# Mutating an antibody Fv against CcmA

The target is the heme ABC exporter ATP-binding protein CcmA from Rickettsiales.

Target sequence: MLTCSNISAVRNKKLLFSGLGFTIFNGSCLFIRGKNGIGKTSLLKIIANLIPKNSGDIFYNSINIKLALREFYQLIFYIGKTDVLDESCTVLKNLEFWGKLYDQEMNIPASIRTFDLEPYIHTKVYKLSQGFKQKVLLSRLLLCSAKIWLLDEPFNSLDYQAKDILVNLIKARCMQRGIVIIVDHDQNIKIENMSEINLQDFCNDQ

Starting Fv, numbered sequentially along each chain: VH: DVQLQESGPGLVKPSQSLSLTCTVTGYSLSFIIYENWIRQFPGNKLEWMGYIRSNGNIVYNPSLKSRISITRDTSKNQFFLQLNSVTTEDTATYYCAIEILASQYWGQGTLVTVSA VL: DIVLTQSPTIMSVSPGEKVTLTCSASSSVNSLFFYWYQQKPGSSPKVWIYSAKFLASGVPARFSGSGSGTSYSLTISSMEAEDAASYFCLQTNRFSYTFGGGTKLELK

Computed backbone of the complex, before any changes:
């Protein structure tokens, strides 16, 4: 289980939120809701230990992640808003690069099948729609062995079928006793038995 | 645990239809996977028959295209094979198979004999 | 359609001997989409080697796979009794999957 205790975050000397606490058990999915600019991405990056928190502690299985960072990094996979596609290369070349980087080349065919990438695997990325680029980025979920997924606005630009694919991947990760934490502003996305927090509740807002 | 079980008649008469059900437990078919049918003839030759996906995409082996139908019922967590106008050459062990998060799962297979 | 040809159809091998099984494709196949399956009597096929060279979980280290283009092989460095089985190659593409005819590997 993953526990955030009394987390606060500061950006540009401005307090984004404070007093944030929650626990996520294995097999659970958590949605972080709130207005754009409220600090949702900062919270995900703090959990991923990509940026420092202002205060508080993060525990995995009751162990402070500071005491076991290497082990924690092997458990997490972060998908942010930043485009990491090499647009001058084909879809397949991008997948081959990530497959090699994550030591999961054997899973490239499954990633292609899951997101229906096959018609465009030899297409250079710059020729693709934003929605298709998003599917290529998300196909990396099949190229990792991480049990904790940290997903920043992963439903953006997806058509209905691709959204269903992603929902089912999240369910699959949870059924394998993983943890999925999702930043999303669209309240229409529902997953059975999901938990939510609204980051607005932890802001010093009038 | 994910498990697959084929079910249906073990004996079918020539010119009739062969109908099989794959029941999946431990996972929802609502989606992310290819739902496949494969058969194995006497003499061990394997033939991929076709697949269906949750987005409605269906692909059949061209040799079977005129006789085959693959469907599913996600509410029952089942998918189905129908093979029409069977002959004794359709005698085989029929397998269902799915893929979840790059892992493949096969049923134990069910022998279907086509004879008069 | 890509045709996969496996030869020989049956191979008898003594314990401890090196085994090489081959699979030839009628046209070039990307090795990422090429697989080996093992099947023992009474069981369904199991994926044994992913993407031409990656061993499936639980596969003994004496197995290896290699190849590209139109020529692929599965090698057992030292034959053991439990390795007696039928082995099938598979290529996948968007519109059809094609199995090889199989090689039955027997212990002498």
């Amino acid at each position: 289980m993953l526990t955030c205790s009394n987390i606060s975050a500061v950006r540009n000397k401005k307090l984004l939120f404070s007093g944030l606490g929650f626990t996520i058990f294995n097999g659970s999915c958590l949605f972080i809701r709130g207005k754009n600019g409220i600090g949702k991405t900062s919270l995900l990056k703090i959990i991923a230990n990509l940026i420092p928190k202002n205060s508080g502690d993060i525990f995995y299985n009751s162990i402070n992640i500071k005491l076991a960072l290497r082990e924690f990094y092997q458990l997490i996979f972060y998908i942010g808003k930043t485009d990491v596609l090499d647009e001058s290369c084909t879809v397949l070349k991008n997948l081959e690069f990530w497959g090699k980087l994550y030591d999961q080349e054997m899973n490239i065919p499954a990633s292609i099948r899951t997101f229906d990438l096959e018609p465009y695997i030899h297409t250079k990325v710059y020729k693709l729609s934003q929605g298709f680029k998003q599917k290529v980025l998300l196909s990396r979920l099949l190229l990792c062995s991480a049990k904790i997924w940290l997903l920043d606005e992963p439903f953006n630009s997806l058509d209905y079928q691709a959204k269903d694919i992603l929902v089912n991947l999240i369910k699959a990760r949870c059924m394998q006793r993983g943890i999925v934490i999702i930043v999303d502003h669209d309240q229409n996305i529902k997953i059975e038995n999901m938990s939510e927090i609204n980051l607005q509740d932890f802001c010093n807002d009038q | 645990d994910v498990q697959l079980q084929e079910s249906g008649p073990g004996l079918v008469k020539p010119s009739q239809s062969l109908s099989l059900t794959c029941t999946v437990t431990g996972y929802s078919l609502s989606f992310i996977i290819y739902e496949n049918w494969i058969r194995q003839f006497p003499g061990n030759k394997l033939e991929w028959m076709g697949y269906i996906r949750s987005n409605g995409n269906i692909v059949y082996n061209p040799s079977l295209k005129s006789r085959i139908s693959i469907t599913r019922d996600t509410s029952k967590n089942q998918f189905f094979l129908q093979l029409n106008s069977v002959t004794t050459e359709d005698t085989a062990t029929y397998y269902c198979a799915i893929e979840i998060l790059a892992s493949q799962y096969w049923g134990q297979g069910t022998l279907v004999t086509v004879s008069a | 359609d890509i045709v996969l040809t496996q030869s020989p159809t049956i191979m008898s091998v003594s314990p401890g001997e090196k085994v090489t099984l081959t699979c030839s494709a009628s046209s070039s196949v990307n090795s990422l989409f090429f697989y080996w399956y093992q099947q023992k009597p009474g069981s369904s096929p199991k994926v044994w080697i992913y993407s031409a060279k990656f061993l499936a979980s639980g596969v003994p280290a004496r197995f290896s796979g290699s190849g590209s283009g139109t020529s692929y092989s599965l090698t057992i460095s030292s034959m053991e009794a439990e390795d007696a089985a039928s082995y099938f190659c598979l290529q996948t593409n968007r519109f059809s999957y094609t199995f090889g005819g199989g090689t039955k590997l027997e212990l002498k």

Every structure and binding outcome described here is a computational prediction, not a measurement.

## Candidate 1: VH E99F, VL F54I and VL R94K

In the starting baseline, VH Glu99 forms a salt bridge with the target's Arg113 (residues without a VH or VL label belong to the target). VL Phe54 rests on Glu105 and Met106, and VL Arg94 contacts Glu118 and Pro119.

The combination is predicted to be neutral and is not kept. VL Ile54 preserves both contacts, while VH Phe99 and VL Lys94 make no lasting ones. A new backbone hydrogen bond between VH Ala102 and Asn107 may offset the losses.

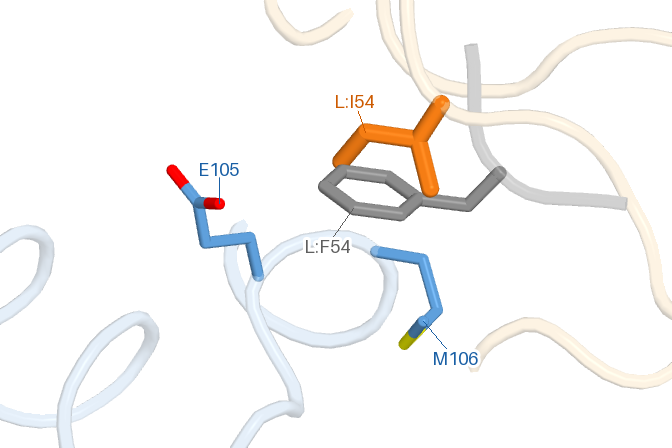
VL F54I beside Glu105 and Met106, with the old side chain gray, the new one orange and target residues blue. Here and below, any dashes link polar atoms that lie close in one sampled model; some don't hold up in repeat predictions, and the text doesn't count them.

## Candidate 2: VH I33P, Y34S and N55S

VH Ile33 has no stable target contact, VH Tyr34 lies against Arg113 and hydrogen-bonds to its backbone, and VH Asn55 grazes Gln161.

These mutations are predicted to be beneficial and become the baseline. VH Ser34 gives up Arg113, but VH Pro33 meets Thr114, and VH Ser55 hydrogen-bonds to Asp116 and, through backbone, to Gln161. VH Arg53 and VH Asn57 also gain polar links to Glu118 and Asp116, respectively. Smaller side chains may let CDR-H2 settle against this acidic loop.

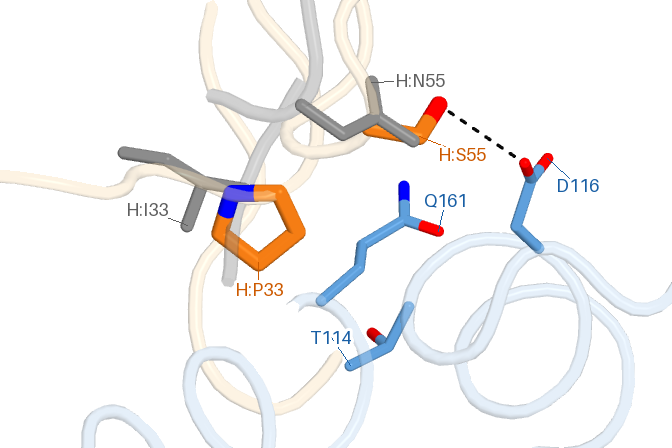
VH N55S and I33P with Thr114, Asp116 and Gln161.

## Candidate 3: VH F31L, VH R53E and VL F54P

VH Phe31 sits on Asn168, and VL Phe54 on Glu105 and Met106. VH Arg53 pairs with Glu118 but also presses against the like-charged Arg113.

This set is predicted to be strongly deleterious and is dropped. VH Glu53 puts negative charge near Asp116, which loses its hydrogen bonds to VH Ser55 and VH Asn57. VL Pro54 hardly reaches Glu105, and VH Leu31 lies on Lys171 and Met175. Repulsion and lost packing probably both contribute.

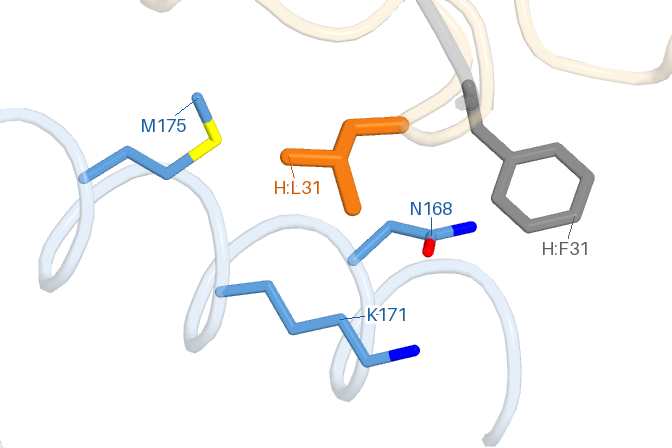
VH F31L near Asn168, Lys171 and Met175, with the old binder laid onto the new pose.

## Candidate 4: VH E99Q and VL S51H

VH Glu99 holds the salt bridge to Arg113, while VL Ser51 only brushes Glu105, Met106 and Pro109.

The pair is predicted to be damaging, so the baseline stands. VH Gln99 retains an uncharged hydrogen bond to Arg113. VL His51 bonds to the Glu105 backbone, but VL Leu32 loses Glu96 and VL Phe54 loses Met106. Since candidate 1 tolerates losing the salt bridge, crowding by histidine is a plausible cause.

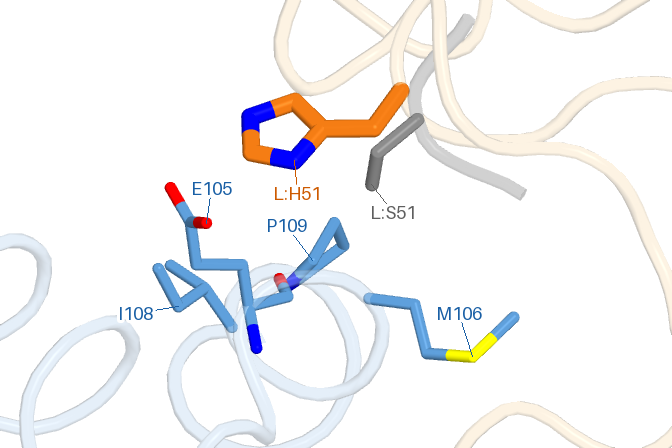
VL S51H with Glu105, Met106, Ile108 and Pro109.

## Candidate 5: VH F31L, VL F33D and VL R94A

VH Phe31 contacts Asn168, VL Phe33 covers Pro109 and Ile112, and VL Arg94 just reaches Glu118.

Predictions rate the trio deleterious, and it is discarded. VH Leu31 touches Asn168, Lys171 and Met175, and VL Ala94 sits against Glu118, but VL Asp33 keeps only a faint contact with Pro109. A short, charged side chain likely makes a poor cover for this hydrophobic helix surface.

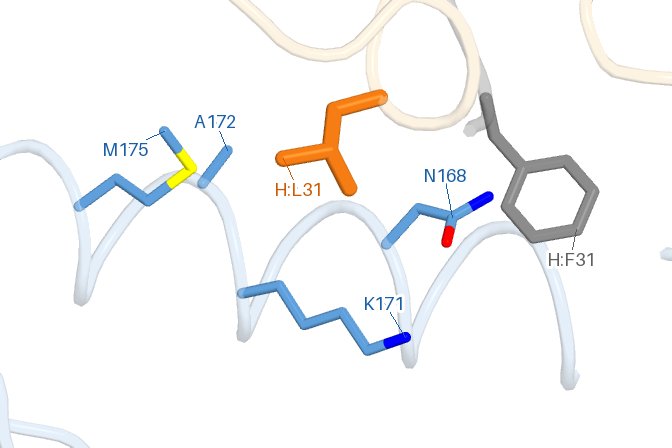
VH F31L with Asn168, Lys171, Ala172 and Met175, the old binder superimposed on the new pose.

## Candidate 6: VH Y27F, VL L32W and VL S51T

VH Tyr27 skims Ala172, VL Leu32 packs against Glu96 and Ile108, and VL Ser51 lies loosely by Glu105, Met106 and Pro109.

This candidate is predicted to be damaging and is set aside. VH Phe27 has no persistent contact, yet VL Trp32 adds Glu105 and a hydrogen bond to Glu96, and VL Thr51 packs against Met106 and Pro109. The contacts do not readily explain the decline.

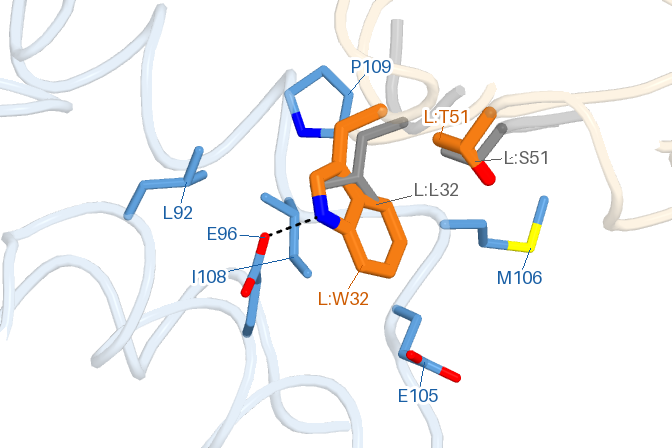
VL L32W and S51T among Leu92, Glu96, Glu105, Met106, Ile108 and Pro109.

## Candidate 7: VH N57R and A102D

VH Asn57 hydrogen-bonds to Asp116, and VH Ala102 in CDR-H3 lightly touches Asn107.

Both together are predicted to be tolerated, leaving the baseline unchanged. VH Arg57 forms salt bridges with Asp116 and Glu118 and reaches Pro119, while VH Asp102 stays peripheral. Arginine matches the acidic loop, but exposed salt bridges may barely repay the cost of displacing water.

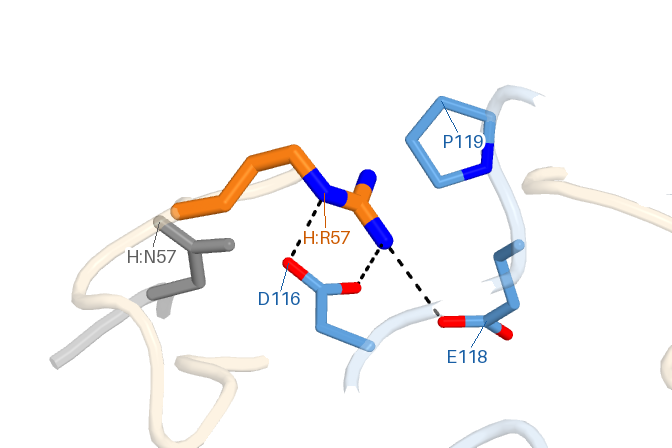
VH N57R with Asp116, Glu118 and Pro119.

## Candidate 8: VH S28T, L29I and S55A

VH Ser28 and VH Leu29 make no steady contact, whereas VH Ser55 hydrogen-bonds to Asp116 and Gln161.

The predicted effect is neutral, and none is retained. VH Thr28 and VH Ile29 remain off the target. VH Ala55 still packs against Gln161 but loses both bonds, suggesting that they are dispensable.

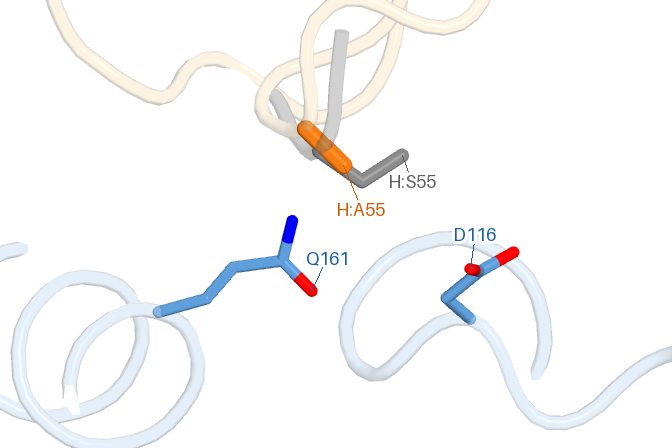
VH S55A beside Asp116 and Gln161.

## Candidate 9: VH S28P and S54N

VH Ser28 in CDR-H1 does not engage the target, and VH Ser54 in CDR-H2 grazes Thr114 and Ile165.

The pair is predicted to be advantageous and forms the new baseline. VH Pro28 packs against Met175, while VH Asn54 only skims Ile165. Proline may help by offering a nonpolar ring and stiffening the loop, though its effect is not isolated.

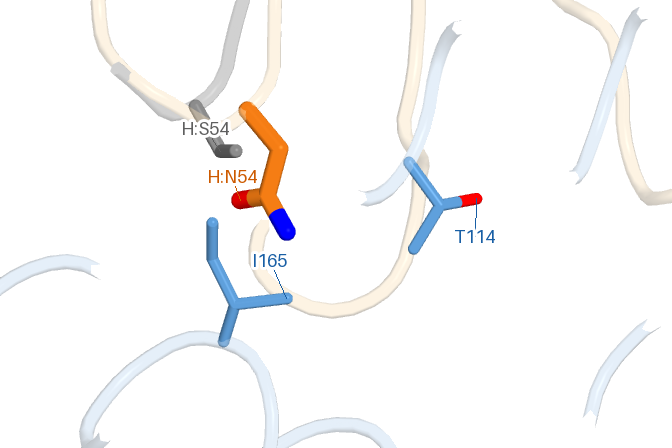
VH S54N near Thr114 and Ile165.

## Candidate 10: VH R53L and N54M

VH Arg53 still lies between an attractive Glu118 and a repulsive Arg113, and VH Asn54 makes little contact with Ile165.

These mutations are predicted to be beneficial and are carried forward. VH Leu53 packs against Arg113 and Asp116, and VH Met54 spans Thr114 and Ile165. With both charges nearby, an uncharged residue at VH position 53 probably avoids the repulsion seen with arginine and glutamate. Methionine adds a flexible, nonpolar reach toward the helices.

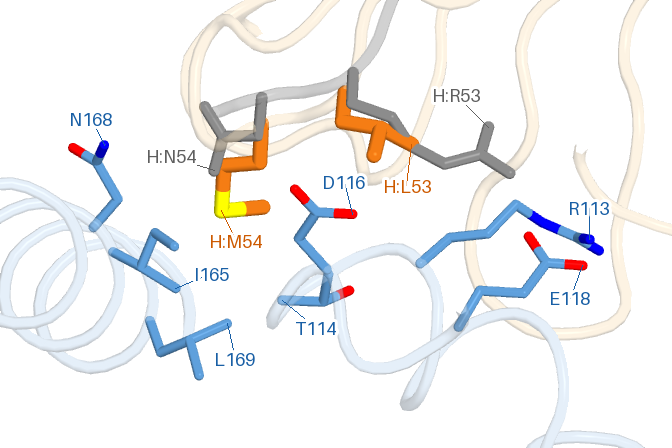
VH R53L and N54M with Arg113, Thr114, Asp116, Glu118, Ile165, Asn168 and Leu169.

## Candidate 11: VH F31L, VL N30F and VL Y97T

VH Phe31 now covers Asn168, Lys171, Ala172 and Met175. VL Asn30 hydrogen-bonds to Glu96, and VL Tyr97 to Arg113.

The set is predicted to be deleterious and is not adopted. VH Leu31 loses Met175, VL Phe30 trades its bond for packing on Leu92 and His122, and VL Thr97 scarcely reaches Arg113. Shrinking two aromatic residues may loosen the fit.

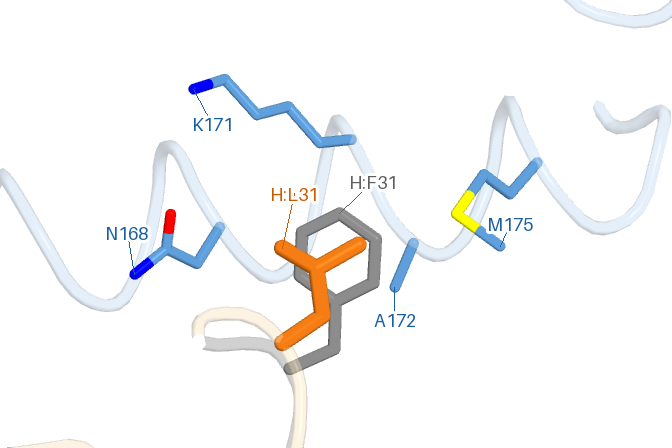
VH F31L against Asn168, Lys171, Ala172 and Met175.

## Candidate 12: VH S30A and VL F54Y

VH Ser30 makes a backbone hydrogen bond with Asn168, and VL Phe54 rests on Glu105 and Met106.

A neutral result is predicted, so the baseline stays. VH Ala30 keeps the bond, which evidently needs no serine hydroxyl. VL Tyr54 keeps the packing and adds a hydrogen bond to Glu105, perhaps merely replacing one to water.

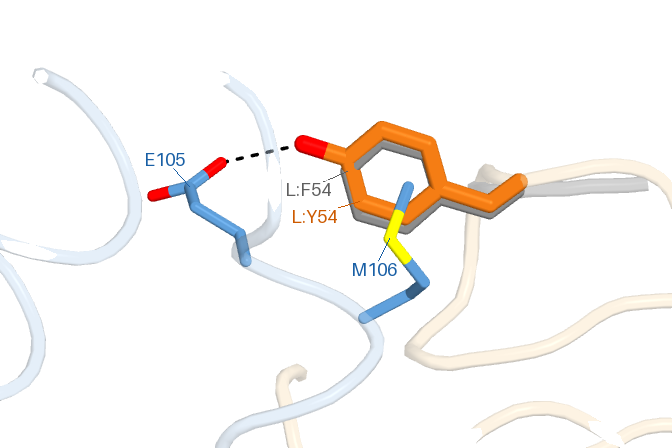
VL F54Y with Glu105 and Met106.

## Candidate 13: VH A102P and VL Y97W

VH Ala102 touches Met106 and makes a backbone hydrogen bond with Asn107. VL Tyr97 bonds to Arg113.

The two are predicted to be tolerated but are not kept. VH Pro102, which lacks a backbone NH, loses the bond and only brushes Asn107. VL Trp97 packs against Arg113 instead of bonding to it, and this, with a new contact between VH Leu101 and Ala110, may compensate.

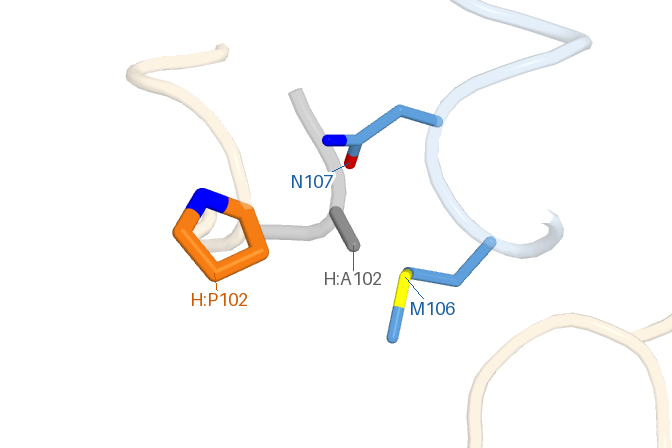
VH A102P beside Met106 and Asn107.

## Candidate 14: VH A102P, VL N93D and VL Y97W

VH Ala102 again starts against Met106 and Asn107, and VL Tyr97 against Arg113. VL Asn93 grazes Glu118.

This combination is predicted to be neutral, and the baseline holds. The proline and tryptophan behave much as before. VL Asp93 remains at the edge of Glu118, probably too loosely engaged for the like charges to matter.

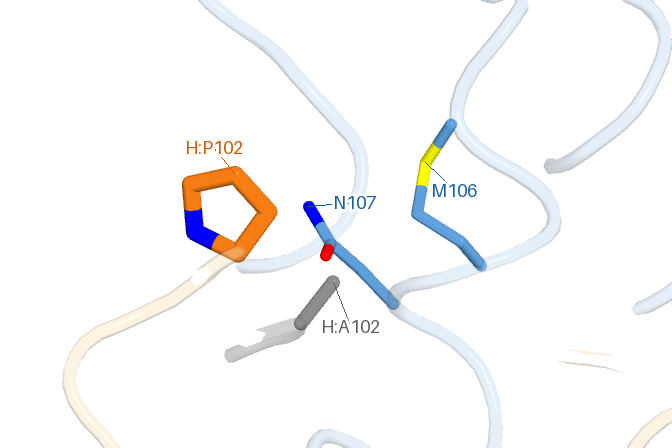
VH A102P with Met106 and Asn107.

## The final design

Candidate 10 is the best overall, carrying VH S28P, I33P, Y34S, R53L, S54M and N55S with VL unchanged. It is predicted to be strongly advantageous relative to the start, with a confidently modelled interface.

Final sequence: VH: DVQLQESGPGLVKPSQSLSLTCTVTGYPLSFIPSENWIRQFPGNKLEWMGYILMSGNIVYNPSLKSRISITRDTSKNQFFLQLNSVTTEDTATYYCAIEILASQYWGQGTLVTVSA VL: DIVLTQSPTIMSVSPGEKVTLTCSASSSVNSLFFYWYQQKPGSSPKVWIYSAKFLASGVPARFSGSGSGTSYSLTISSMEAEDAASYFCLQTNRFSYTFGGGTKLELK

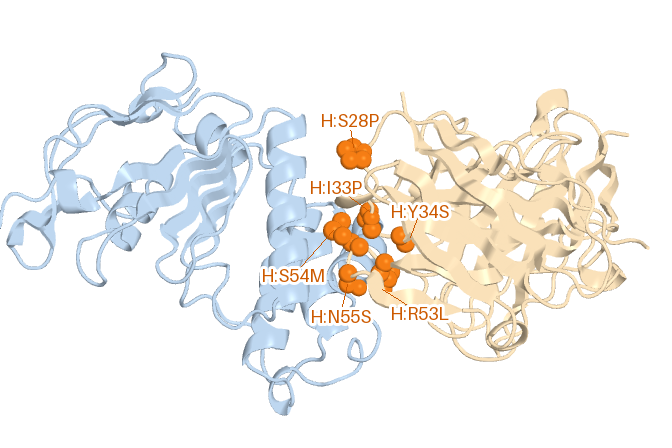
The final complex, with the target pale blue, the binder pale orange and side chains that differ from the start as orange spheres.

## What CcmA wants from a binder

The predictions favor nonpolar packing on the target's helices: VH Tyr27, Pro28 and Phe31 around Met175, VH Met54 on Thr114 and Ile165, VH Leu101 on Asn107 and Leu142, and VL Leu32 and Phe33 over Ile108, Pro109 and Ile112. VL position 54 suits a sizeable side chain over Met106, with phenylalanine, tyrosine and isoleucine all tolerated.

Around Arg113 and the Asp116–Glu118 loop, they favor an uncharged VH Leu53 and a small VH residue 55. VH Glu99 and VL Tyr97 partner Arg113, VH Asn57 partners Asp116, and VL Arg94 meets Glu118, though each can be replaced in some combination. Extra polar contacts alone do not reliably improve predicted binding.

The predictions argue against acidic residues at VH 53 or VL 33, proline at VL 54, leucine at VH 31 and enlarging VL Ser51. Each appears only alongside other mutations, so these cautions are inferences.